# Reading an Antibody Interface, One Mutation at a Time

Our target is an HTH arsR-type domain-containing protein from the Terrabacteria group; proteins of the ArsR family are typically DNA-binding repressors. The binder is an antibody Fv, a VH domain paired with a VL domain.

Target: MPKALPVLDDISPICCAPLASTPDFPVEDAVRLAIRLKALADPTRLRLIAFMRSRPDQQACTRELAPVVGLSEPTVSHHLKTLEKAGLVSKERRGMSVHYTVETNAIRAMGVAIQLEDVGQIDSRSCRT

Starting design: VH: QVQLVQSGAEVKKPGSSVKVSCKASGYIFTYYLIHWVRQAPGQGLEWIGYIDISEGITEYNQKFKDKATITADESTNTAYMELSSLRSEDTAVYYCARSLGELDYWGQGTLVTVSS VL: DIQMTQSPSTLSASVGDRVTITCSASSSIFFVHWYQQKPGKAPKLLIYTTSNLQSGVPARFSGSGSGTEFTLTISSLQPDDFATYYCHQVDNGVNTFGQGTKVEVK

Co-folded model of the target and the binder:
Amino acid sequence: MPKALPVLDDISPICCAPLASTPDFPVEDAVRLAIRLKALADPTRLRLIAFMRSRPDQQACTRELAPVVGLSEPTVSHHLKTLEKAGLVSKERRGMSVHYTVETNAIRAMGVAIQLEDVGQIDSRSCRT
Amino acid sequence: QVQLVQSGAEVKKPGSSVKVSCKASGYIFTYYLIHWVRQAPGQGLEWIGYIDISEGITEYNQKFKDKATITADESTNTAYMELSSLRSEDTAVYYCARSLGELDYWGQGTLVTVSS
Amino acid sequence: DIQMTQSPSTLSASVGDRVTITCSASSSIFFVHWYQQKPGKAPKLLIYTTSNLQSGVPARFSGSGSGTEFTLTISSLQPDDFATYYCHQVDNGVNTFGQGTKVEVK
Repeated sequence: MPKALPVLDDISPICCAPLASTPDFPVEDAVRLAIRLKALADPTRLRLIAFMRSRPDQQACTRELAPVVGLSEPTVSHHLKTLEKAGLVSKERRGMSVHYTVETNAIRAMGVAIQLEDVGQIDSRSCRT
Repeated sequence: QVQLVQSGAEVKKPGSSVKVSCKASGYIFTYYLIHWVRQAPGQGLEWIGYIDISEGITEYNQKFKDKATITADESTNTAYMELSSLRSEDTAVYYCARSLGELDYWGQGTLVTVSS
Repeated sequence: DIQMTQSPSTLSASVGDRVTITCSASSSIFFVHWYQQKPGKAPKLLIYTTSNLQSGVPARFSGSGSGTEFTLTISSLQPDDFATYYCHQVDNGVNTFGQGTKVEVK
């Protein structure tokens, strides 16, 4: 069984500094980014997100999601909980059903965080024997 | 590229068991489900069950819950299906197939014959 | 469990014919997948999620439907298309195939 992912209190788009922004990437930012990347690093979860975003109302319940990935609703609910704990989806109970929505800002922030841009020339004497 | 290669044909007596293997190559084994499907001579396709390798979860057709056991070994990229208490009506070709919903690649099939 | 019933069970056709195969579900489902099988061979995926052609499948194959009724259409039958066709659905992790439709030469 995979380990449960930590739950983040704040799912704001800003989780950590971009990888290219500093040579000394902080450990705390590395951990926060890794938690979110790990939640996305699954073909089933990526396909669930893609389906939800393709919907006219950009949301779906587990009954609609389960056939997309060929799984039971309890198994899909487990995947969605993994995404929710990482702040990548949110849920709303509507009567007897739960509807899930992609947290677009959180995913966009991850995209910004993993961008690599050219940095200026560094001092060529940085690697000394 | 993607291949599922199954173990060879088996001839078994009633009451015995058989274990069929399905070795995967050409893709990341843990990213897909492995399904097992049987086809009795002259008959259609009948779903047995699947294993979700990344989550460690199996699902079975209710008909096969006490007959089939599906496992996987990540170190060898191999899925297995064991059938117990074999009867003559278990004579069929058994297929493995990979899936993320649809069954996009299938093994060549393994004929299991159960006769006295 | 949802039952899938294909019709017809057997279909005689000539090269060039338009062939339509139906798959009926016992209750409403979201989509089906279609497979082709030739004698002695494993099934091959043709169409997934009702209407999407699998890579390498000729454009003469198409799928449609919703609710309880789904169809596979071959617009102009070719010699390579004589085979048995199966629909497939998943409901809450339980997989069901139709009983199959054999398309044979007239």

Every structure and every outcome in these notes is computed, not measured; the effects on binding are plausible, but they remain predictions. Residues are numbered sequentially along each chain.

## The site

The antibody faces a mixed surface of the target. Helical residues P43, T44 and R47 lie on one side, R63, E64, P67 and V68 on another, and E73, T75 and H79 on a third. A loop with G70, L71 and S72 adds small and greasy features.

In the starting model, VH Y31 contacts target P43, while VH L33 and Y50 both rest on target L71. VH E102 forms a salt bridge with target R47, and VH L100 bonds to R47 through its own backbone. On the light chain, F30 and F31 cover target E64, P67 and V68. VL V90 touches target G70, and the side chain of VL N92 hydrogen-bonds to the backbone of target E73.

Each round makes one mutation in the current lead. The heading names it, so pause there and guess.

## Round 1: VL G93Y

VL G93Y and predicted binding to the target: the direction is upward, by a plain margin, and the mutant becomes the current lead. Position 93 is in CDR-L3. The glycine has no side chain and meets target L71 only through a backbone-to-backbone hydrogen bond. The tyrosine gives up that bond and lies against target S72 instead. A few contacts disappear elsewhere, including the hydrogen bond from VH E55 to target H78. The likely reason for the net gain is that a large aromatic side chain adds contact surface where there was none.

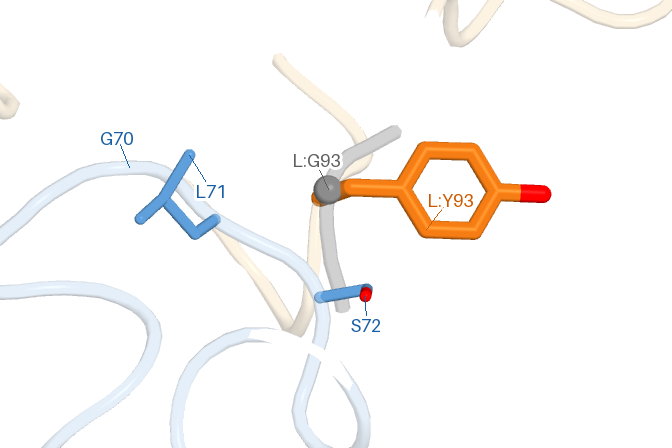
Close-up of VL G93Y with target residues G70, L71 and S72; the old side chain is gray, the new one orange and the target blue. The close-ups each come from a single predicted structure, whose polar contacts are dashed; the text counts only contacts that most of the models share.

## Round 2: VH S54W

A note on VH S54W: it is predicted to weaken affinity for the target, and by a large margin, so the G93Y design stays in the lead. S54 sits in CDR-H2 and makes no steady contact with the target. The tryptophan has no reliably modelled position, so the contacts do not explain the result. Its sheer bulk, in place of a very small residue, may be the problem.

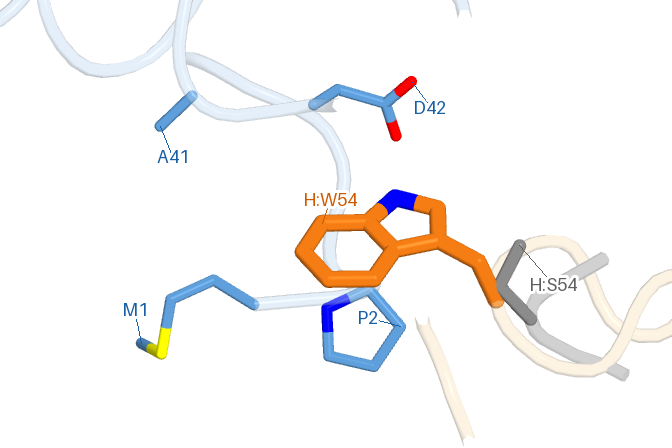
Close-up of VH S54W with target residues M1, P2, A41 and D42.

## Round 3: VL F31D

VL F31D probably impairs binding, and the predicted loss is large; the current lead is unchanged. In CDR-L1, F31 covers target P67 and V68, two nonpolar residues. The model cannot place the aspartate with confidence. A reasonable inference is that a charged side chain gains nothing from a greasy patch and pays a price for leaving water.

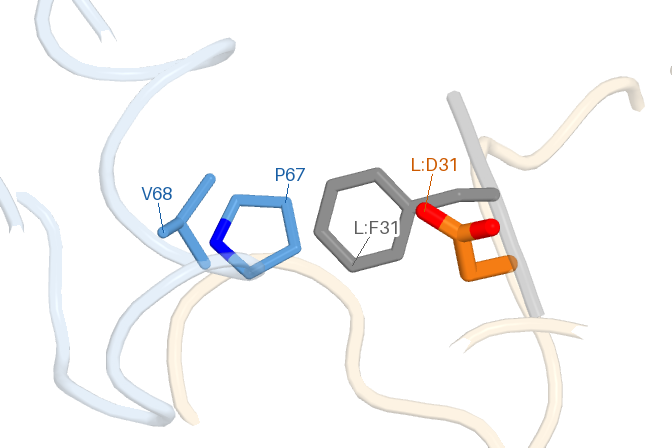
Close-up of VL F31D with target residues P67 and V68.

## Round 4: VL F30K

VL F30K and predicted binding to the target: the direction is downward, steeply, and the lead does not change. F30, next door in CDR-L1, lies against target R63 and E64. The lysine, too, lacks a trustworthy modelled position. It might have been expected to pair with E64, but it also brings positive charge towards R63, and it loses the flat aromatic ring. Either could contribute.

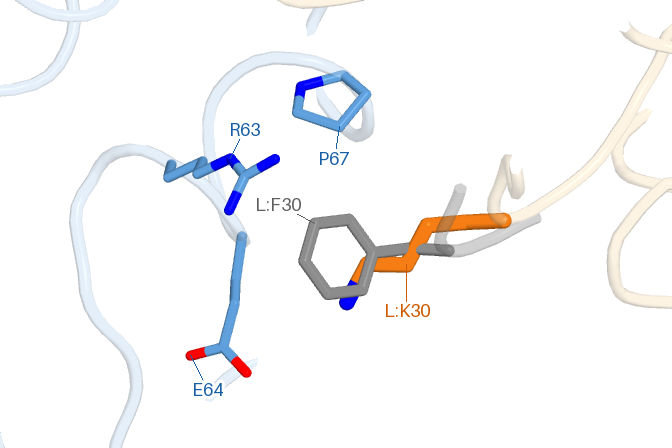
Close-up of VL F30K with target residues R63, E64 and P67.

## Round 5: VL F31I

A note on VL F31I: it is predicted to improve affinity for the target, by a plain margin, and it joins G93Y in the current lead. We are back at the greasy patch, and isoleucine touches the same two target residues as phenylalanine did, P67 and V68. VL V90 also regains its contact with target G70. Since the direct contacts are the same, they do not explain the gain by themselves; a smaller, branched side chain may simply fit better here.

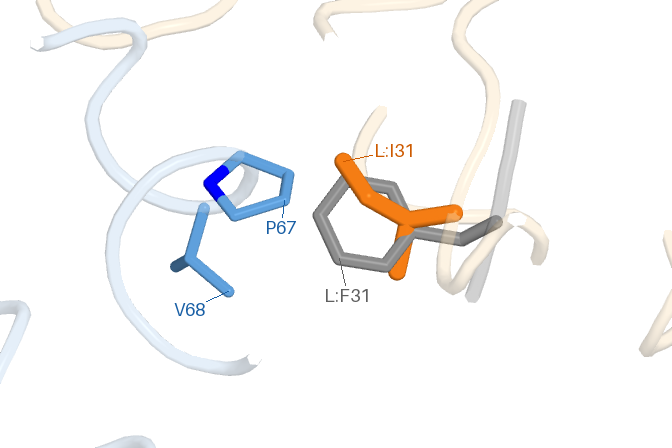
Close-up of VL F31I with target residues P67 and V68.

## Round 6: VL Y93F

VL Y93F probably makes no difference to binding, as far as the prediction can tell, so the lead keeps its tyrosine. This mutation removes only the hydroxyl group from the residue introduced in Round 1. Both side chains lie against target S72. The inference is that the aromatic ring matters at this position and the hydroxyl adds little.

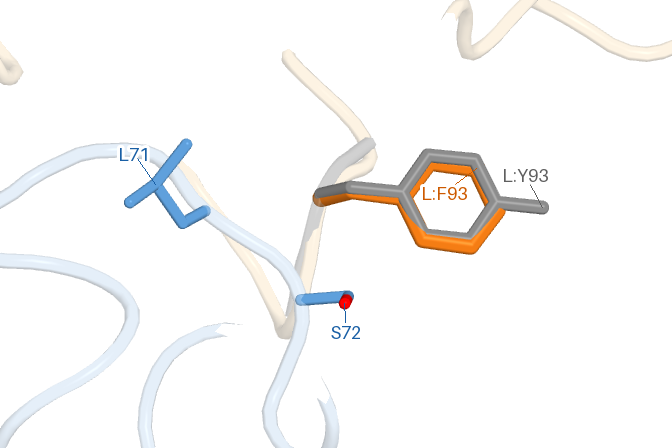
Close-up of VL Y93F with target residues L71 and S72.

## Round 7: VH D52Y

VH D52Y and predicted binding to the target: the direction is upward, plainly, and the mutation enters the current lead beside G93Y and F31I. D52 is in CDR-H2, where it makes only marginal contact with target L71 and T75. The tyrosine rests firmly on both and adds hydrogen bonds to target T44 and H79. Tyrosine plausibly suits this mixed spot because it offers a greasy ring and a polar hydroxyl at once.

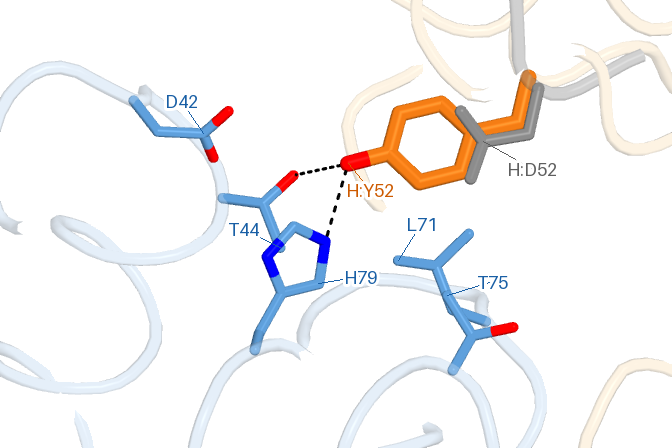
Close-up of VH D52Y with target residues D42, T44, L71, T75 and H79.

## Round 8: VL I31L

A note on VL I31L: it is predicted to leave affinity for the target about as it is, and the lead keeps isoleucine. Leucine has the same atoms as isoleucine, branched differently. It still covers target P67 and V68, and VL F30 picks up a contact with P67. The patch seems to accept either aliphatic shape.

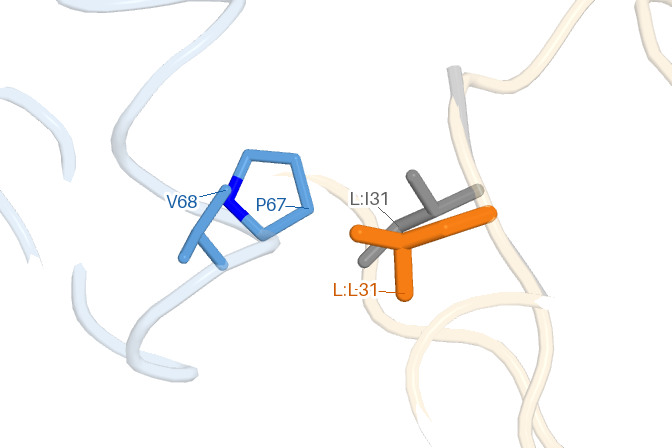
Close-up of VL I31L with target residues P67 and V68.

## Round 9: VL F30Y

VL F30Y probably makes no difference to binding, by the same kind of prediction, and phenylalanine stays in the lead. The tyrosine keeps the ring and its contacts with target R63 and E64. The added hydroxyl makes no new modelled contact, which fits the flat result.

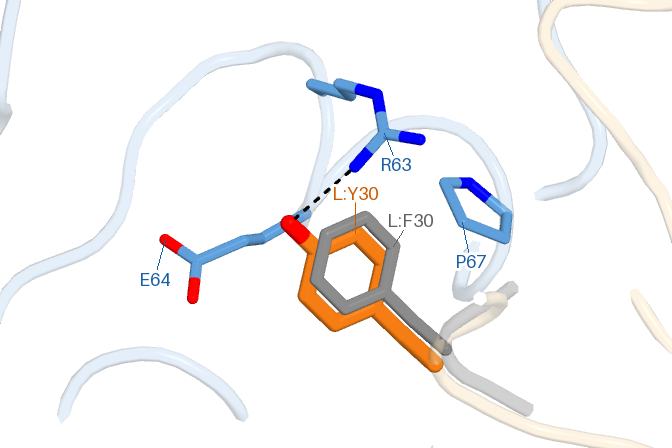
Close-up of VL F30Y with target residues R63, E64 and P67.

## Round 10: VH Y52F

VH Y52F and predicted binding to the target: the direction is downward, by a plain margin, so tyrosine stays in the lead. This is the hydroxyl test for the Round 7 mutation. Phenylalanine still rests on target L71, but the hydrogen bonds to T44 and H79 are gone, and so is the contact with T75. Unlike at VL 93, the hydroxyl appears to earn its place here.

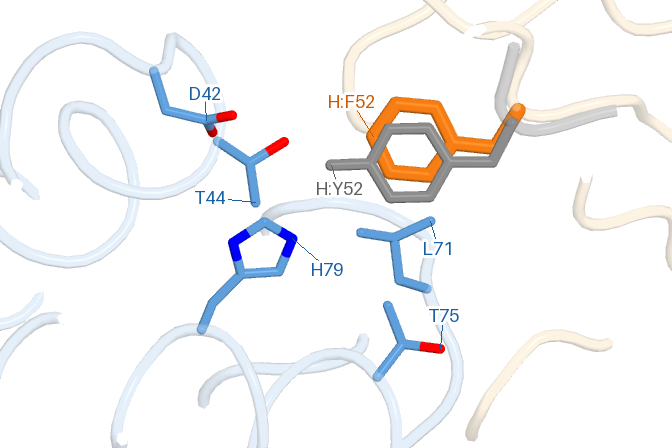
Close-up of VH Y52F with target residues D42, T44, L71, T75 and H79.

## Round 11: VL N92Y

A note on VL N92Y: it is predicted to weaken affinity for the target, plainly, and the current lead stands. In CDR-L3, the N92 side chain touches target S72 and hydrogen-bonds to the backbone of target E73. Tyrosine turns to target R63 and E73 instead, with a hydrogen bond to R63. The new contacts apparently do not repay the loss of the old ones, perhaps because the larger side chain cannot occupy asparagine's compact place.

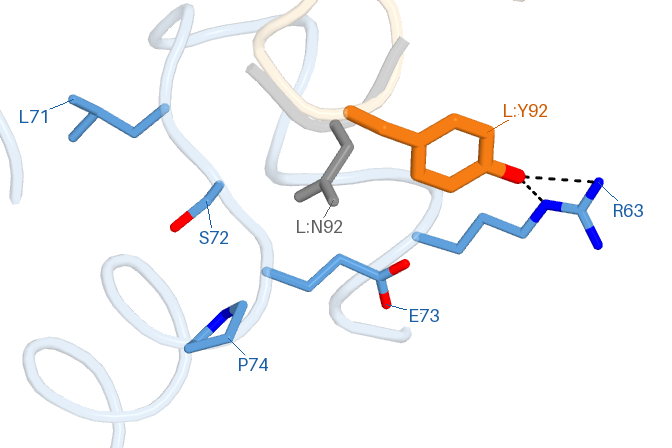
Close-up of VL N92Y with target residues R63, L71, S72, E73 and P74.

## Round 12: VH E59S

VH E59S probably impairs binding, with a plain predicted loss, and the lead keeps glutamate. E59, in CDR-H2, makes only slight contact with target S72, and serine makes none that lasts. The larger change is indirect: VL N92 loses both its contact with target S72 and its hydrogen bond to the E73 backbone. That could account for the drop, though how E59 supports N92 is not clear from the contacts.

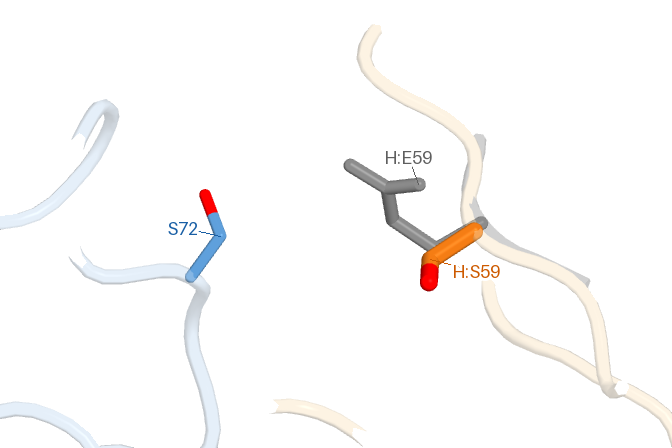
Close-up of VH E59S with target residue S72.

## Round 13: VL F30R

VL F30R and predicted binding to the target: the direction is downward, by a plain margin, and F30 remains in the lead. Here the positive side chain does find target E64 and forms a salt bridge with it. It also sits near target R55, a like charge, and gives up the contact with R63. The inference is that one favorable pairing does not make up for the repulsion and the lost ring.

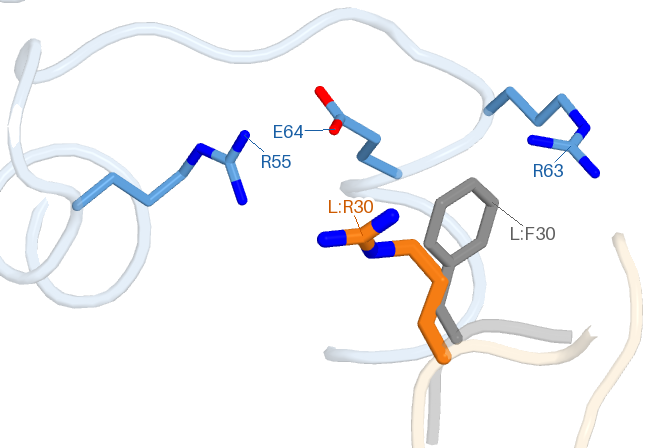
Close-up of VL F30R with target residues R55, R63 and E64.

## Round 14: VL I31D

A note on VL I31D: it is predicted to weaken affinity for the target, by a large margin, and the lead is unchanged. Isoleucine's contacts with target P67 and V68 vanish, and aspartate makes no steady ones. Neighbors shift a little, with VH Y50 bonding to the backbone of target G70 and VL V90 reaching P67, yet this does not rescue the prediction. As in Round 3, charge appears ill-suited to a nonpolar patch.

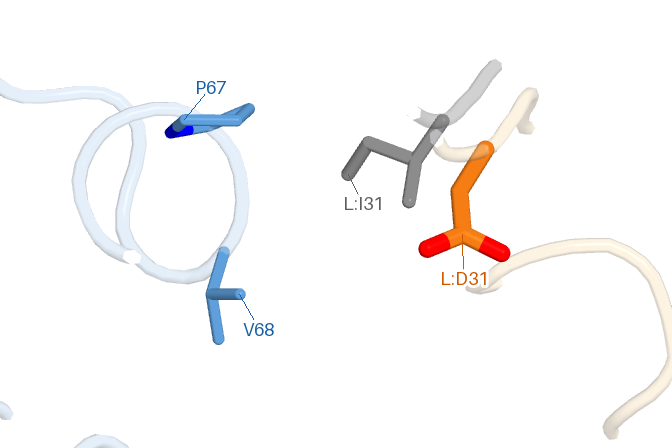
Close-up of VL I31D with target residues P67 and V68.

## The final design

The overall best is the lead from Round 7, which carries VL G93Y, VL F31I and VH D52Y. It is predicted to bind far better than the starting design, and its modelled interface is held with moderate confidence.

Final design: VH: QVQLVQSGAEVKKPGSSVKVSCKASGYIFTYYLIHWVRQAPGQGLEWIGYIYISEGITEYNQKFKDKATITADESTNTAYMELSSLRSEDTAVYYCARSLGELDYWGQGTLVTVSS VL: DIQMTQSPSTLSASVGDRVTITCSASSSIFIVHWYQQKPGKAPKLLIYTTSNLQSGVPARFSGSGSGTEFTLTISSLQPDDFATYYCHQVDNYVNTFGQGTKVEVK

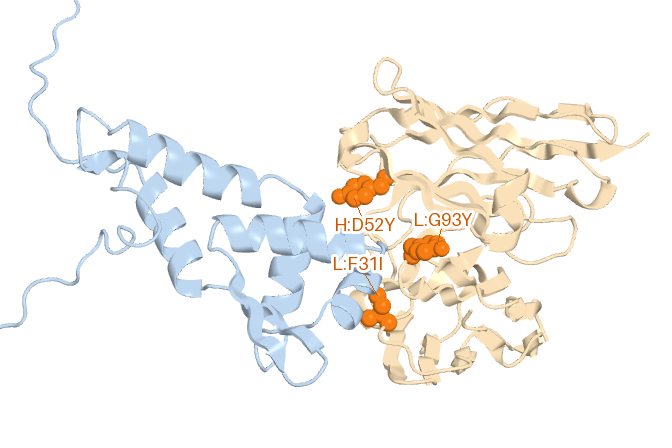
The whole final complex, with the target in pale blue, the binder in pale orange and the side chains that differ from the start as orange spheres.

## What this target wants from a binder

The predictions favor a compact aliphatic residue at VL 31, over target P67 and V68. Isoleucine and leucine do equally well, phenylalanine is weaker, and aspartate fails badly in both backgrounds. At VL 30, beside target R63 and E64, they favor an aromatic ring, with or without a hydroxyl, and disfavor lysine and arginine.

At VH 52, they favor tyrosine, whose ring meets target L71 and T75 while its hydrogen bonds reach T44 and H79; aspartate and phenylalanine both fall short of it. At VL 93, an aromatic residue over target S72 is favored over glycine, and the hydroxyl is optional.

Asparagine at VL 92 and glutamate at VH 59 are best kept, since the one replacement tried at each is predicted to cost binding. Tryptophan at VH 54 is best avoided. VH Y31, L33, Y50, L100 and E102 also contact the target in the final model, but no round mutates them, so their importance is inferred from contacts alone.